Fitting an antibody to a charged helical surface

How does an antibody grip a surface where acids, bases and greasy side chains lie side by side? A charge that enters an interface gives up water and needs a partner in return, while a nonpolar group needs a patch that matches its shape. A largely helical site flanked by loops, on a transcriptional regulator from Escherichia coli, poses both problems at once.

The target sequence is: MKEGNSDYREKTLGVDIKSKILIPGCVSESVFDLLIELSSIHSKKIINALHDYLVLGVDRKTACGRYGASISYFSIALGRVFHTNQIVSQLIYHYQS

The starting antibody variable domains are: VH: EVQLQQSGAELVRPGASVKLSCKASGYTSPGFQEHWVKQTPVHGLEWIGAIRPRYDGKVYNQKFKGKATLTADISSTTAYMELRSLTSEDSAVYFCISLYKDRRADYWGQGTTLTVSS VL: DIVMTQSPSSLAVSAGEKVTLSCKSSQSLLNRFTKRNGLAWYQQKPGLSPTLLIYWASNRYSGVPDRFTGSGSGTDFTLTITSVQAEDLAVYYCKQTLSDMTFGGGTKLEIK

Modelled complex:
């Protein structure tokens, strides 16, 4: 059952359900590059593993193994990317309203 | 539109090394990957590896580790593949491939013929 | 390692006939996140580099004639050419893009 989105705007800063979703394999190259820059992630190993996960849809164990990336550091970085995306989604809502 | 121009045919002796190039034009995002493929009558098309120049990401087919080295120059949008310790088995046509936009399109260079002859 | 097997290795048909080319993979090519099959078909005419015909198993690339149809999912894929024409003389390759690239051995199509 789906509820109205506008009723949640004041409580959740109008977070669009679509903007909460970084589905692995569905992130465009351009969006990925921007999210990496905004999240201040600098490790090339982690960036490449995140790319294969978010852009290509490669599972995280395989993606980390390809580049010698630590799975624990990958998870921390992925969390930062998700958080960045959530904030960007909130900002977009406010600029468009 | 992306276009790939590969370096010209090479005739080299066994034991030498060669560096093949693949220049991309119309390429606006450094985040796309450059792939290399070997074609022979016996084995058909074999993937060698890929490089993602922006973050220096490299992935190799295990069969070609130690044989091929992938590099790129972002400023000139040129990818390179060095093949070392050449033998007659390295004689092939080599293609570069650029993946673009949601991986639903790829662009192939014209191919570079490498002949290794004693 | 994903193994791609194409059949037949070659065939000859008369212009106007329908042909069906098979490509089988040793593992499912269905990406569980995108729900797309990482399978493409290429045409390589003599002396030329391969050109893309079909991506994501069934999506016709821009400019590709309607007579080329890709189908299948998971491990079994087909390329169908209805009413084969003389310019369709080529080797046809399938390629998986689920992880690393792997090509099938190709099918050589000749026109009698």
């Amino acid at each position: 059952m789906k509820e109205g989105n506008s009723d949640y705007r004041e409580k959740t800063l109008g977070v669009d359900i679509k903007s909460k979703i970084l589905i692995p394999g569905c992130v465009s190259e351009s969006v990925f590059d921007l999210l990496i820059e905004l999240s201040s992630i600098h490790s090339k190993k982690i960036i490449n593993a995140l790319h294969d996960y978010l852009v290509l849809g490669v599972d995280r164990k395989t993606a980390c193994g390809r580049y010698g990336a630590s799975i624990s550091y990958f998870s921390i970085a992925l969390g930062r990317v998700f958080h960045t995306n959530q904030i960007v989604s909130q900002l977009i809502y406010h600029y468009q309203s | 539109e992306v276009q790939l121009q590969q370096s010209g045919a090479e005739l080299v002796r066994p034991g030498a090394s060669v560096k093949l190039s693949c220049k991309a034009s119309g390429y606006t995002s450094p985040g796309f990957q450059e792939h290399w493929v070997k074609q022979t009558p016996v084995h058909g098309l074999e993937w060698i590896g890929a490089i993602r120049p922006r973050y220096d990401g490299k992935v190799y087919n295990q069969k070609f580790k130690g044989k091929a080295t992938l590099t790129a120059d972002i400023s000139s949008t040129t990818a390179y593949m060095e093949l070392r310790s050449l033998t007659s088995e390295d004689s092939a046509v080599y293609f570069c491939i650029s993946l673009y936009k949601d991986r639903r399109a790829d662009y192939w260079g014209q191919g570079t013929t490498l002949t290794v002859s004693s | 390692d994903i193994v791609m097997t194409q059949s037949p290795s070659s065939l000859a048909v008369s212009a106007g006939e329908k042909v069906t080319l098979s490509c089988k993979s040793s593992q499912s090519l269905l990406n569980r996140f995108t729900k797309r099959n990482g399978l493409a078909w290429y045409q390589q005419k003599p002396g030329l580099s391969p050109t893309l015909l079909i991506y994501w198993a069934s999506n016709r690339y821009s400019g590709v004639p309607d007579r080329f149809t890709g189908s299948g999912s998971g491990t079994d894929f087909t390329l169908t050419i209805t009413s084969v024409q003389a310019e369709d003389l080529a080797v046809y390759y399938c390629k998986q893009t689920l992880s690393d690239m792997t090509f099938g051995g190709g099918t050589k199509l000749e026109i009698k």

Residues are numbered sequentially along each chain, not by an antibody convention. Every structure and outcome here is computed, and none is a laboratory measurement. Each mutant is built on the current lead, the best design so far, and compared with it.

What does heavy-chain Y55K do? Tyr55, in CDR-H2, rests against target Ile47 and makes a backbone hydrogen bond with target Asn48. Predicted binding is much weaker, and the starting design remains the lead. The mutant cannot be placed reliably on the target, so its contacts are unknown. Probably a flexible, charged lysine is a poor substitute for a broad ring beside isoleucine.

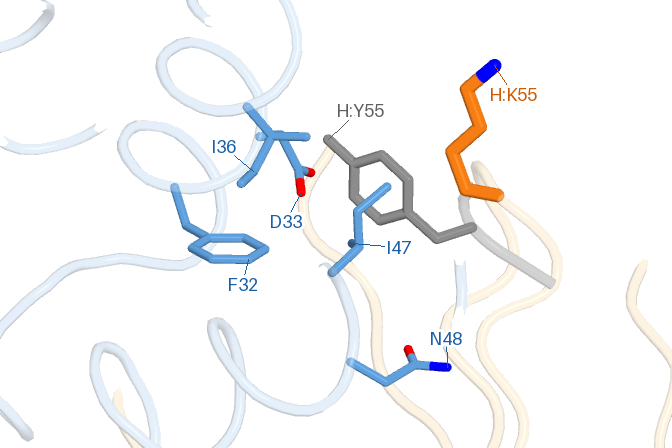
Heavy-chain Y55K is shown with the old side chain in gray, the new one in orange, and target residues including Ile47 and Asn48 in blue. In every panel, a dashed line is a polar contact in that particular model; only those that persist from model to model count as bonds in the text.

How about heavy-chain R103S, which shortens a CDR-H3 arginine lying against target Leu56? Predicted binding is essentially unchanged, and the mutation is not kept. Serine makes no lasting contact with the target, which suggests that the arginine's contact is worth little.

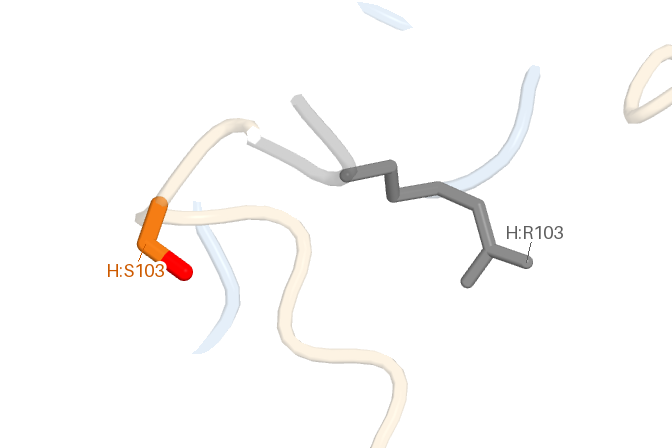
Heavy-chain R103S is shown with the old binder laid onto the new pose and no target residue near enough to draw.

What happens with heavy-chain K101V, at a CDR-H3 lysine that has no regular target partner? The mutant is expected to be a stronger binder and becomes the current lead. Valine settles against target Leu56. Heavy-chain Asp102 now meets target Ser28 and hydrogen bonds to the backbone of target Glu29, while light-chain Phe33 reaches target Asp59. A compact nonpolar group likely suits this leucine better than an unpaired charge does, and may help the whole loop sit closer.

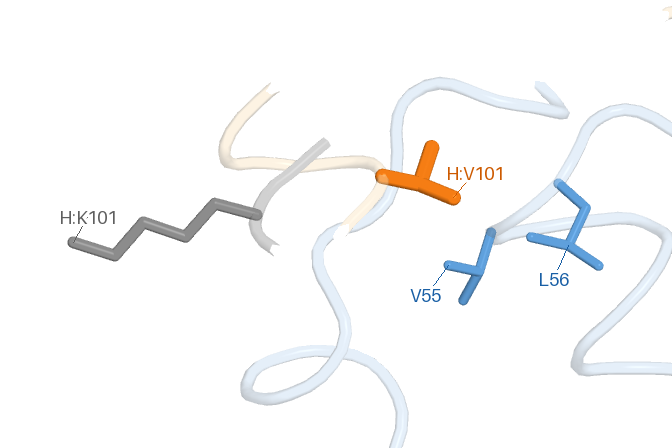
Heavy-chain K101V is shown near target Val55 and Leu56, with the old binder laid onto the new pose.

What if heavy-chain P30L and G31F are combined with light-chain F33Y? In CDR-H1, Pro30 has no stable contact and Gly31 only grazes target Glu29 and Asp33. In CDR-L1, Phe33 nestles among target Pro24, Tyr53, Gly57 and Asp59. The mutant comes out behind in the prediction and is set aside. Heavy-chain Leu30 brushes target Asp33, heavy-chain Phe31 leans on target Glu29, and heavy-chain Tyr55 gains a hydrogen bond to target Asp33. Light-chain Tyr33, however, retains only target Pro24. Greasy bulk beside acids may be costly, but this mutant cannot tell us which mutation is responsible.

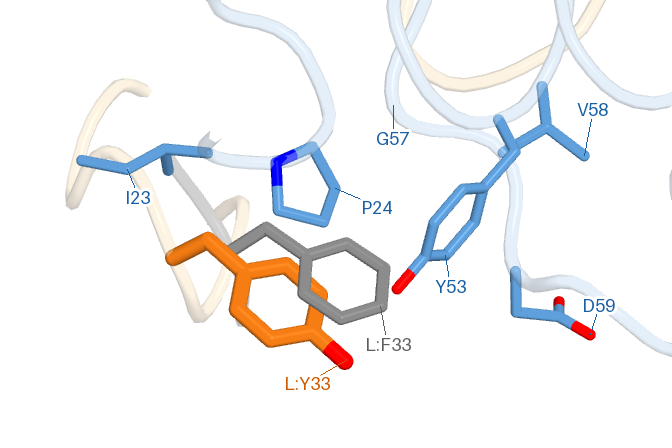
Light-chain F33Y is shown among target residues including Pro24, Tyr53, Gly57 and Asp59.

What does light-chain F33Y do alone, adding just a hydroxyl to that same ring? Predicted binding is about the same, so the lead keeps phenylalanine. Tyrosine still lies against target Pro24, Tyr53 and Asp59. Either ring seems to fit, which points toward the heavy-chain pair, or the combination, as the trouble in the previous mutant.

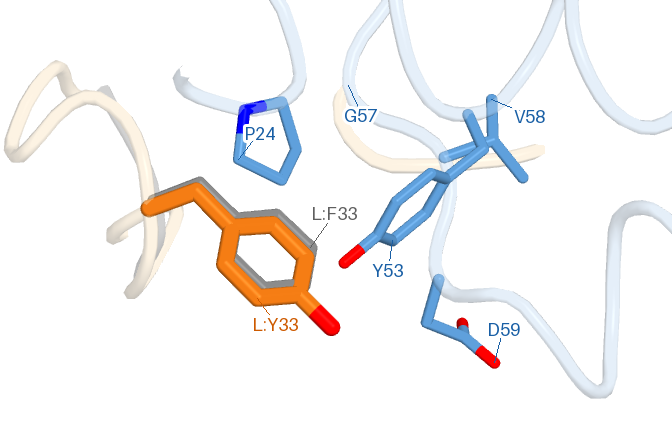
Light-chain F33Y is shown beside target Pro24, Tyr53 and Asp59.

How does heavy-chain R52N fare alongside light-chain F33Y and S99Q? Arg52, in CDR-H2, forms salt bridges with target Glu29 and Asp33, and both touches and hydrogen bonds to target His51. Phe33 occupies the patch around target Pro24, and Ser99, in CDR-L3, makes a backbone hydrogen bond with target Arg66. Predicted binding is unchanged overall, and none of these is kept. Heavy-chain Asn52 only skims target Asn48 and His51, light-chain Gln99 skims target Arg66, and light-chain Tyr33 holds target Pro24, Tyr53 and Gly57. Heavy-chain Asp102 loses its contacts, but heavy-chain Tyr55 gains target Phe32 and a hydrogen bond to target Asp33. The gains and losses may roughly cancel.

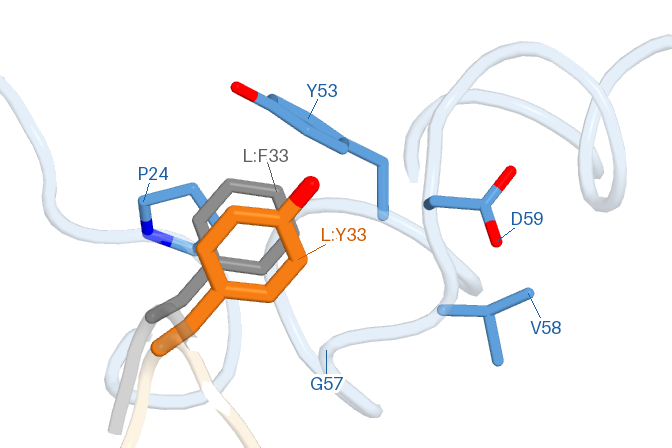
Light-chain F33Y is shown beside target Pro24, Tyr53 and Gly57.

And what of heavy-chain R52N by itself, replacing the arginine that engages target Glu29, Asp33 and His51? Predicted binding is reduced, and the lead stands. The antibody shifts, with Asn52 again making only glancing contact. Heavy-chain Tyr55 makes the same gains and heavy-chain Arg103 meets target Leu56, but heavy-chain Asp102 lets go of target Ser28 and Glu29, and light-chain Phe33 leaves target Gly57. Losing the salt bridges apparently has a cost in this background, one that the light-chain mutations may have offset before.

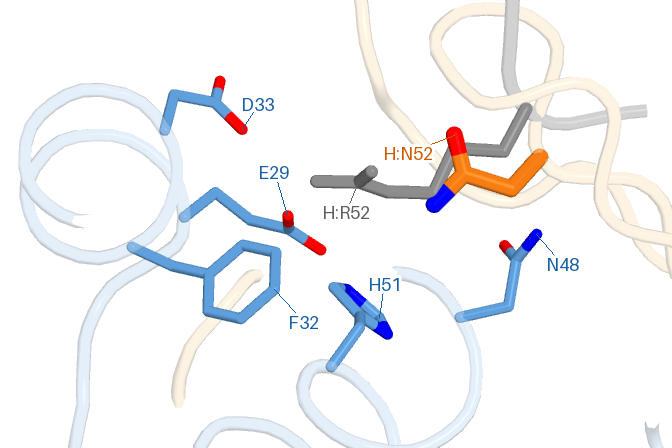
Heavy-chain R52N is shown with target Glu29, Phe32, Asp33, Asn48 and His51.

What follows from heavy-chain R54N with light-chain F33W? Arg54, in CDR-H2, lies along target Asp33 and forms a salt bridge with it, while Phe33 sits between target Pro24, Tyr53, Gly57 and Asp59. This mutant is expected to be a far weaker binder and is dropped. No dependable arrangement of the complex emerges. Asparagine cannot replace the charge pairing, and tryptophan may be too large for its patch. Either or both could be responsible.

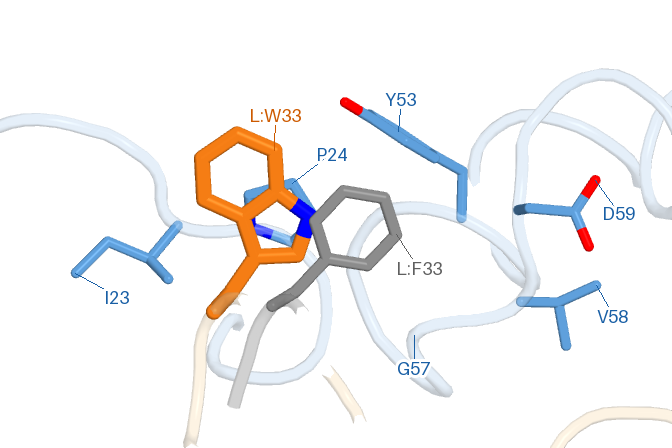
Light-chain F33W is shown with target residues including Pro24, Tyr53, Gly57 and Asp59.

What about heavy-chain D56E, lengthening a CDR-H2 acid that is just within reach of target Lys44 and Asn48? Predicted binding holds about level, and aspartate stays. Glutamate does lie against Lys44 and form a salt bridge. Such a pair may only repay the cost of shedding water and ordering flexible side chains.

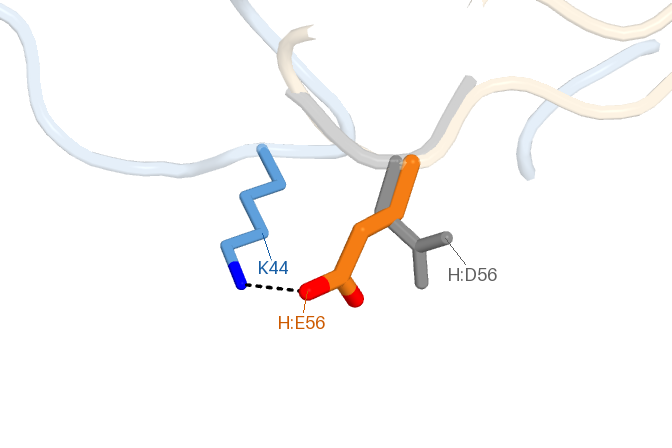
Heavy-chain D56E is shown next to target Lys44.

How do heavy-chain P30D, R54F and Y55F work together? Pro30 has no lasting partner, Arg54 pairs with target Asp33, and Tyr55 engages target Ile47 and Asn48. The mutant falls far behind in the prediction and is not kept. Its position on the target is too uncertain to read contacts from. It removes a positive charge and adds a negative one near target acids, a plausible penalty, though the lost tyrosine hydroxyl could also matter.

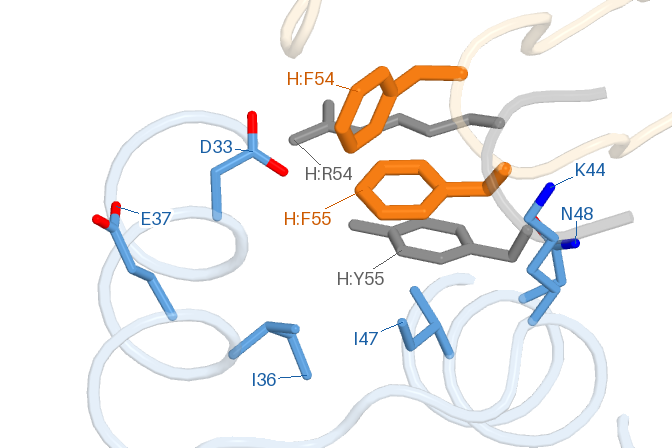
Heavy-chain Y55F and R54F are shown with target residues including Asp33, Ile47 and Asn48.

What do the conservative light-chain mutations R32K, F33Y and T34S add up to? Arg32 grazes target Asp59, Phe33 fills the patch around target Pro24, and Thr34 rests on target Gly25. Predicted binding is weaker, so the lead is retained. Lys32 has no consistent contact, Tyr33 keeps only target Pro24, and Ser34 merely brushes target Ile23, Pro24 and Cys26. Light-chain Asn31 also loses its hydrogen bond to the backbone of target Gly57. Since F33Y alone is neutral, its altered neighbors probably loosen the loop.

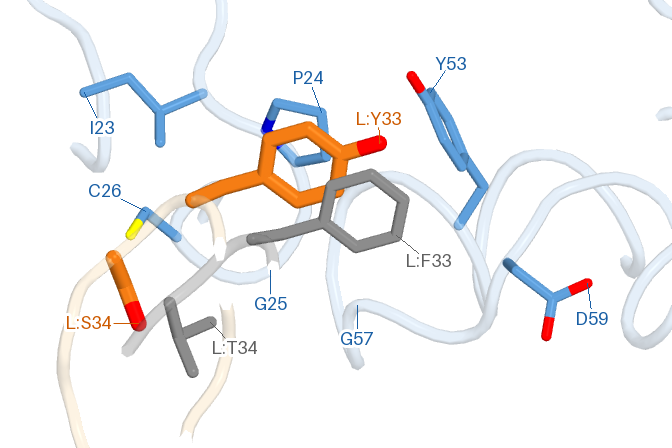
Light-chain F33Y and T34S are shown with target residues including Pro24, Gly25, Cys26 and Gly57.

What if heavy-chain F32Y joins light-chain F33Y and S99Q? Phe32, in CDR-H1, has no regular target contact, Phe33 lies in its patch by target Pro24, and Ser99 makes its backbone hydrogen bond with target Arg66. Predicted binding is improved, and all three mutations enter the lead. Heavy-chain Tyr32 still stays clear of the target. Light-chain Tyr33 meets target Pro24, Tyr53 and Gly57, and light-chain Gln99 lightly touches target Asp59, Thr62 and Arg66. These contacts do not explain the gain.

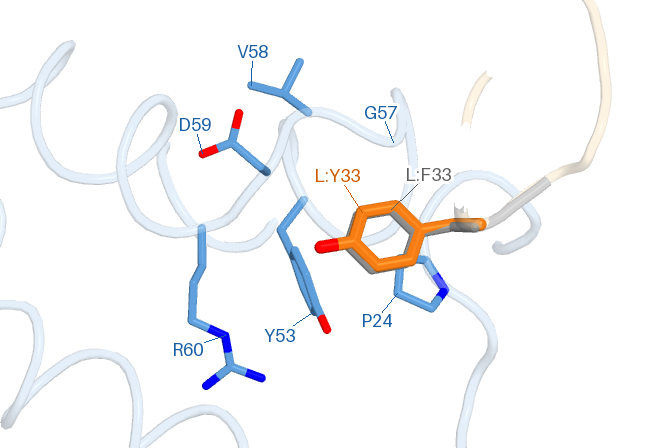
Light-chain F33Y is shown among target residues including Pro24, Tyr53, Gly57 and Arg60.

What does the reversal, light-chain Q99S, do to that light touch on target Asp59, Thr62 and Arg66? Predicted binding is much the same, and glutamine stays. Serine restores the backbone hydrogen bond with target Arg66, while light-chain Asp100 loses its salt bridge to that arginine, perhaps an even trade. With glutamine dispensable and F33Y neutral alone, heavy-chain F32Y may be helping indirectly, although it has not been tried by itself.

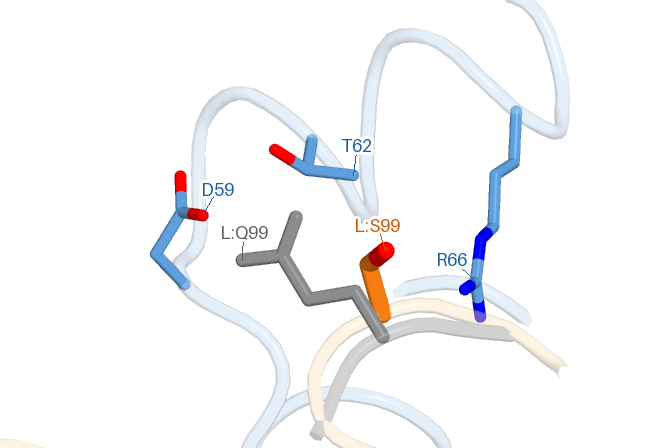
Light-chain Q99S is shown with target Asp59, Thr62 and Arg66.

How does light-chain T34R fare, replacing the threonine that rests on target Gly25? Predicted binding is sharply reduced, and the mutation is discarded. Arginine hydrogen bonds to the backbone of target Gly25 and Val55, and presses against target Gly25 and Cys26. But light-chain Asn31 loses its bond to target Gly57, and light-chain Tyr33 loses target Tyr53. The long, charged side chain seems to win its contacts by displacing its neighbors.

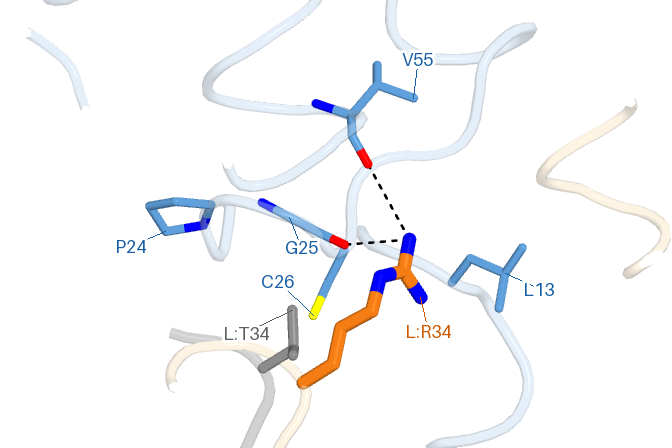
Light-chain T34R is shown with target residues including Gly25, Cys26 and Val55.

What happens when heavy-chain R52N is paired with light-chain T34N? Arg52 still engages target Glu29, Asp33 and His51, and Thr34 still sits on target Gly25. The mutant comes out ahead in the prediction and becomes the lead. Heavy-chain Asn52 grazes target Asn48 and His51, and light-chain Asn34 grazes target Pro24, Gly25 and Cys26. Heavy-chain Tyr55 again gains target Phe32 and a hydrogen bond to target Asp33, this time without heavy-chain Asp102 losing its hold. That may be why the exchange pays here, but neither mutation is tested alone in this background.

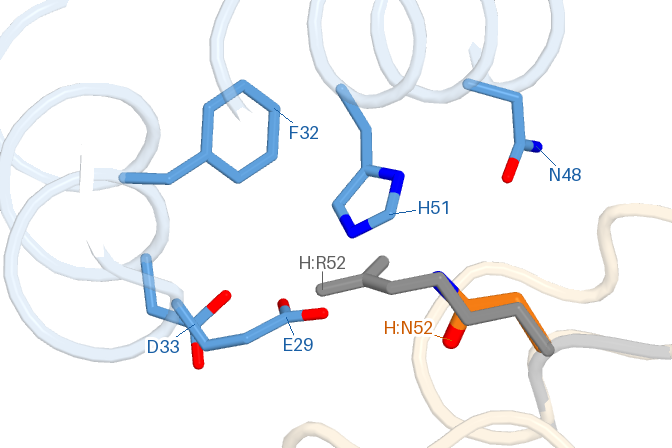
Heavy-chain R52N is shown with target Glu29, Phe32, Asp33, Asn48 and His51.

This lead is the best design overall, carrying heavy-chain F32Y, R52N and K101V with light-chain F33Y, T34N and S99Q. Its interface is modelled with confidence, and it is expected to be a far stronger binder than the start.

Its sequence is: VH: EVQLQQSGAELVRPGASVKLSCKASGYTSPGYQEHWVKQTPVHGLEWIGAINPRYDGKVYNQKFKGKATLTADISSTTAYMELRSLTSEDSAVYFCISLYVDRRADYWGQGTTLTVSS VL: DIVMTQSPSSLAVSAGEKVTLSCKSSQSLLNRYNKRNGLAWYQQKPGLSPTLLIYWASNRYSGVPDRFTGSGSGTDFTLTITSVQAEDLAVYYCKQTLQDMTFGGGTKLEIK

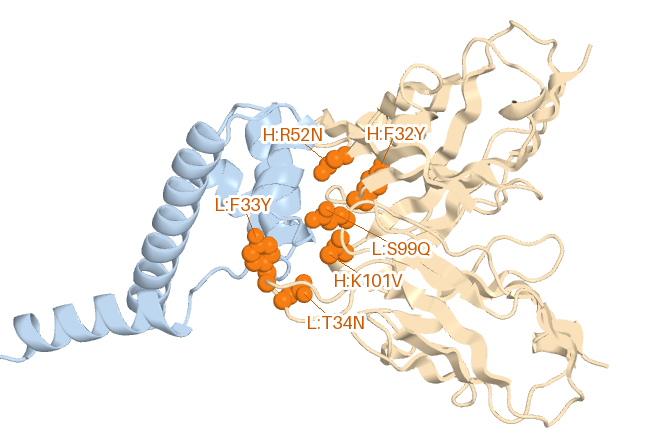
The final complex is shown with the target in pale blue, the binder in pale orange, and side chains that differ from the start as orange spheres.

So what does this target want? In the heavy chain, the predictions favor tyrosine at 55, covering target Phe32 and Ile47 and hydrogen bonding to target Asp33 and Asn48. They appear to favor arginine at 54 against target Asp33, though it is only ever replaced alongside other mutations. A compact nonpolar residue suits 101, beside target Val55 and Leu56. In the final model, heavy-chain Asp102 holds target Ser28 and Glu29, heavy-chain Gln33 bonds to target His51, and heavy-chain Val59 lies against target Arg66 and Tyr67.

In the light chain, the predictions favor phenylalanine or tyrosine at 33, between target Pro24 and Tyr53, with a modest, uncharged neighbor at 34 and Asn31 bonded to the backbone of target Gly57. Light-chain Gln99 meets target Asp59 and Thr62, although serine serves about as well, and light-chain Asp100 pairs with target Arg66.

The predictions argue against lysine at heavy-chain 55, arginine at light-chain 34 and, less certainly, greasy bulk at heavy-chain 30 and 31. Arginine at heavy-chain 52 can be given up only in suitable company, so each contact is best judged by what it does to the rest of the interface.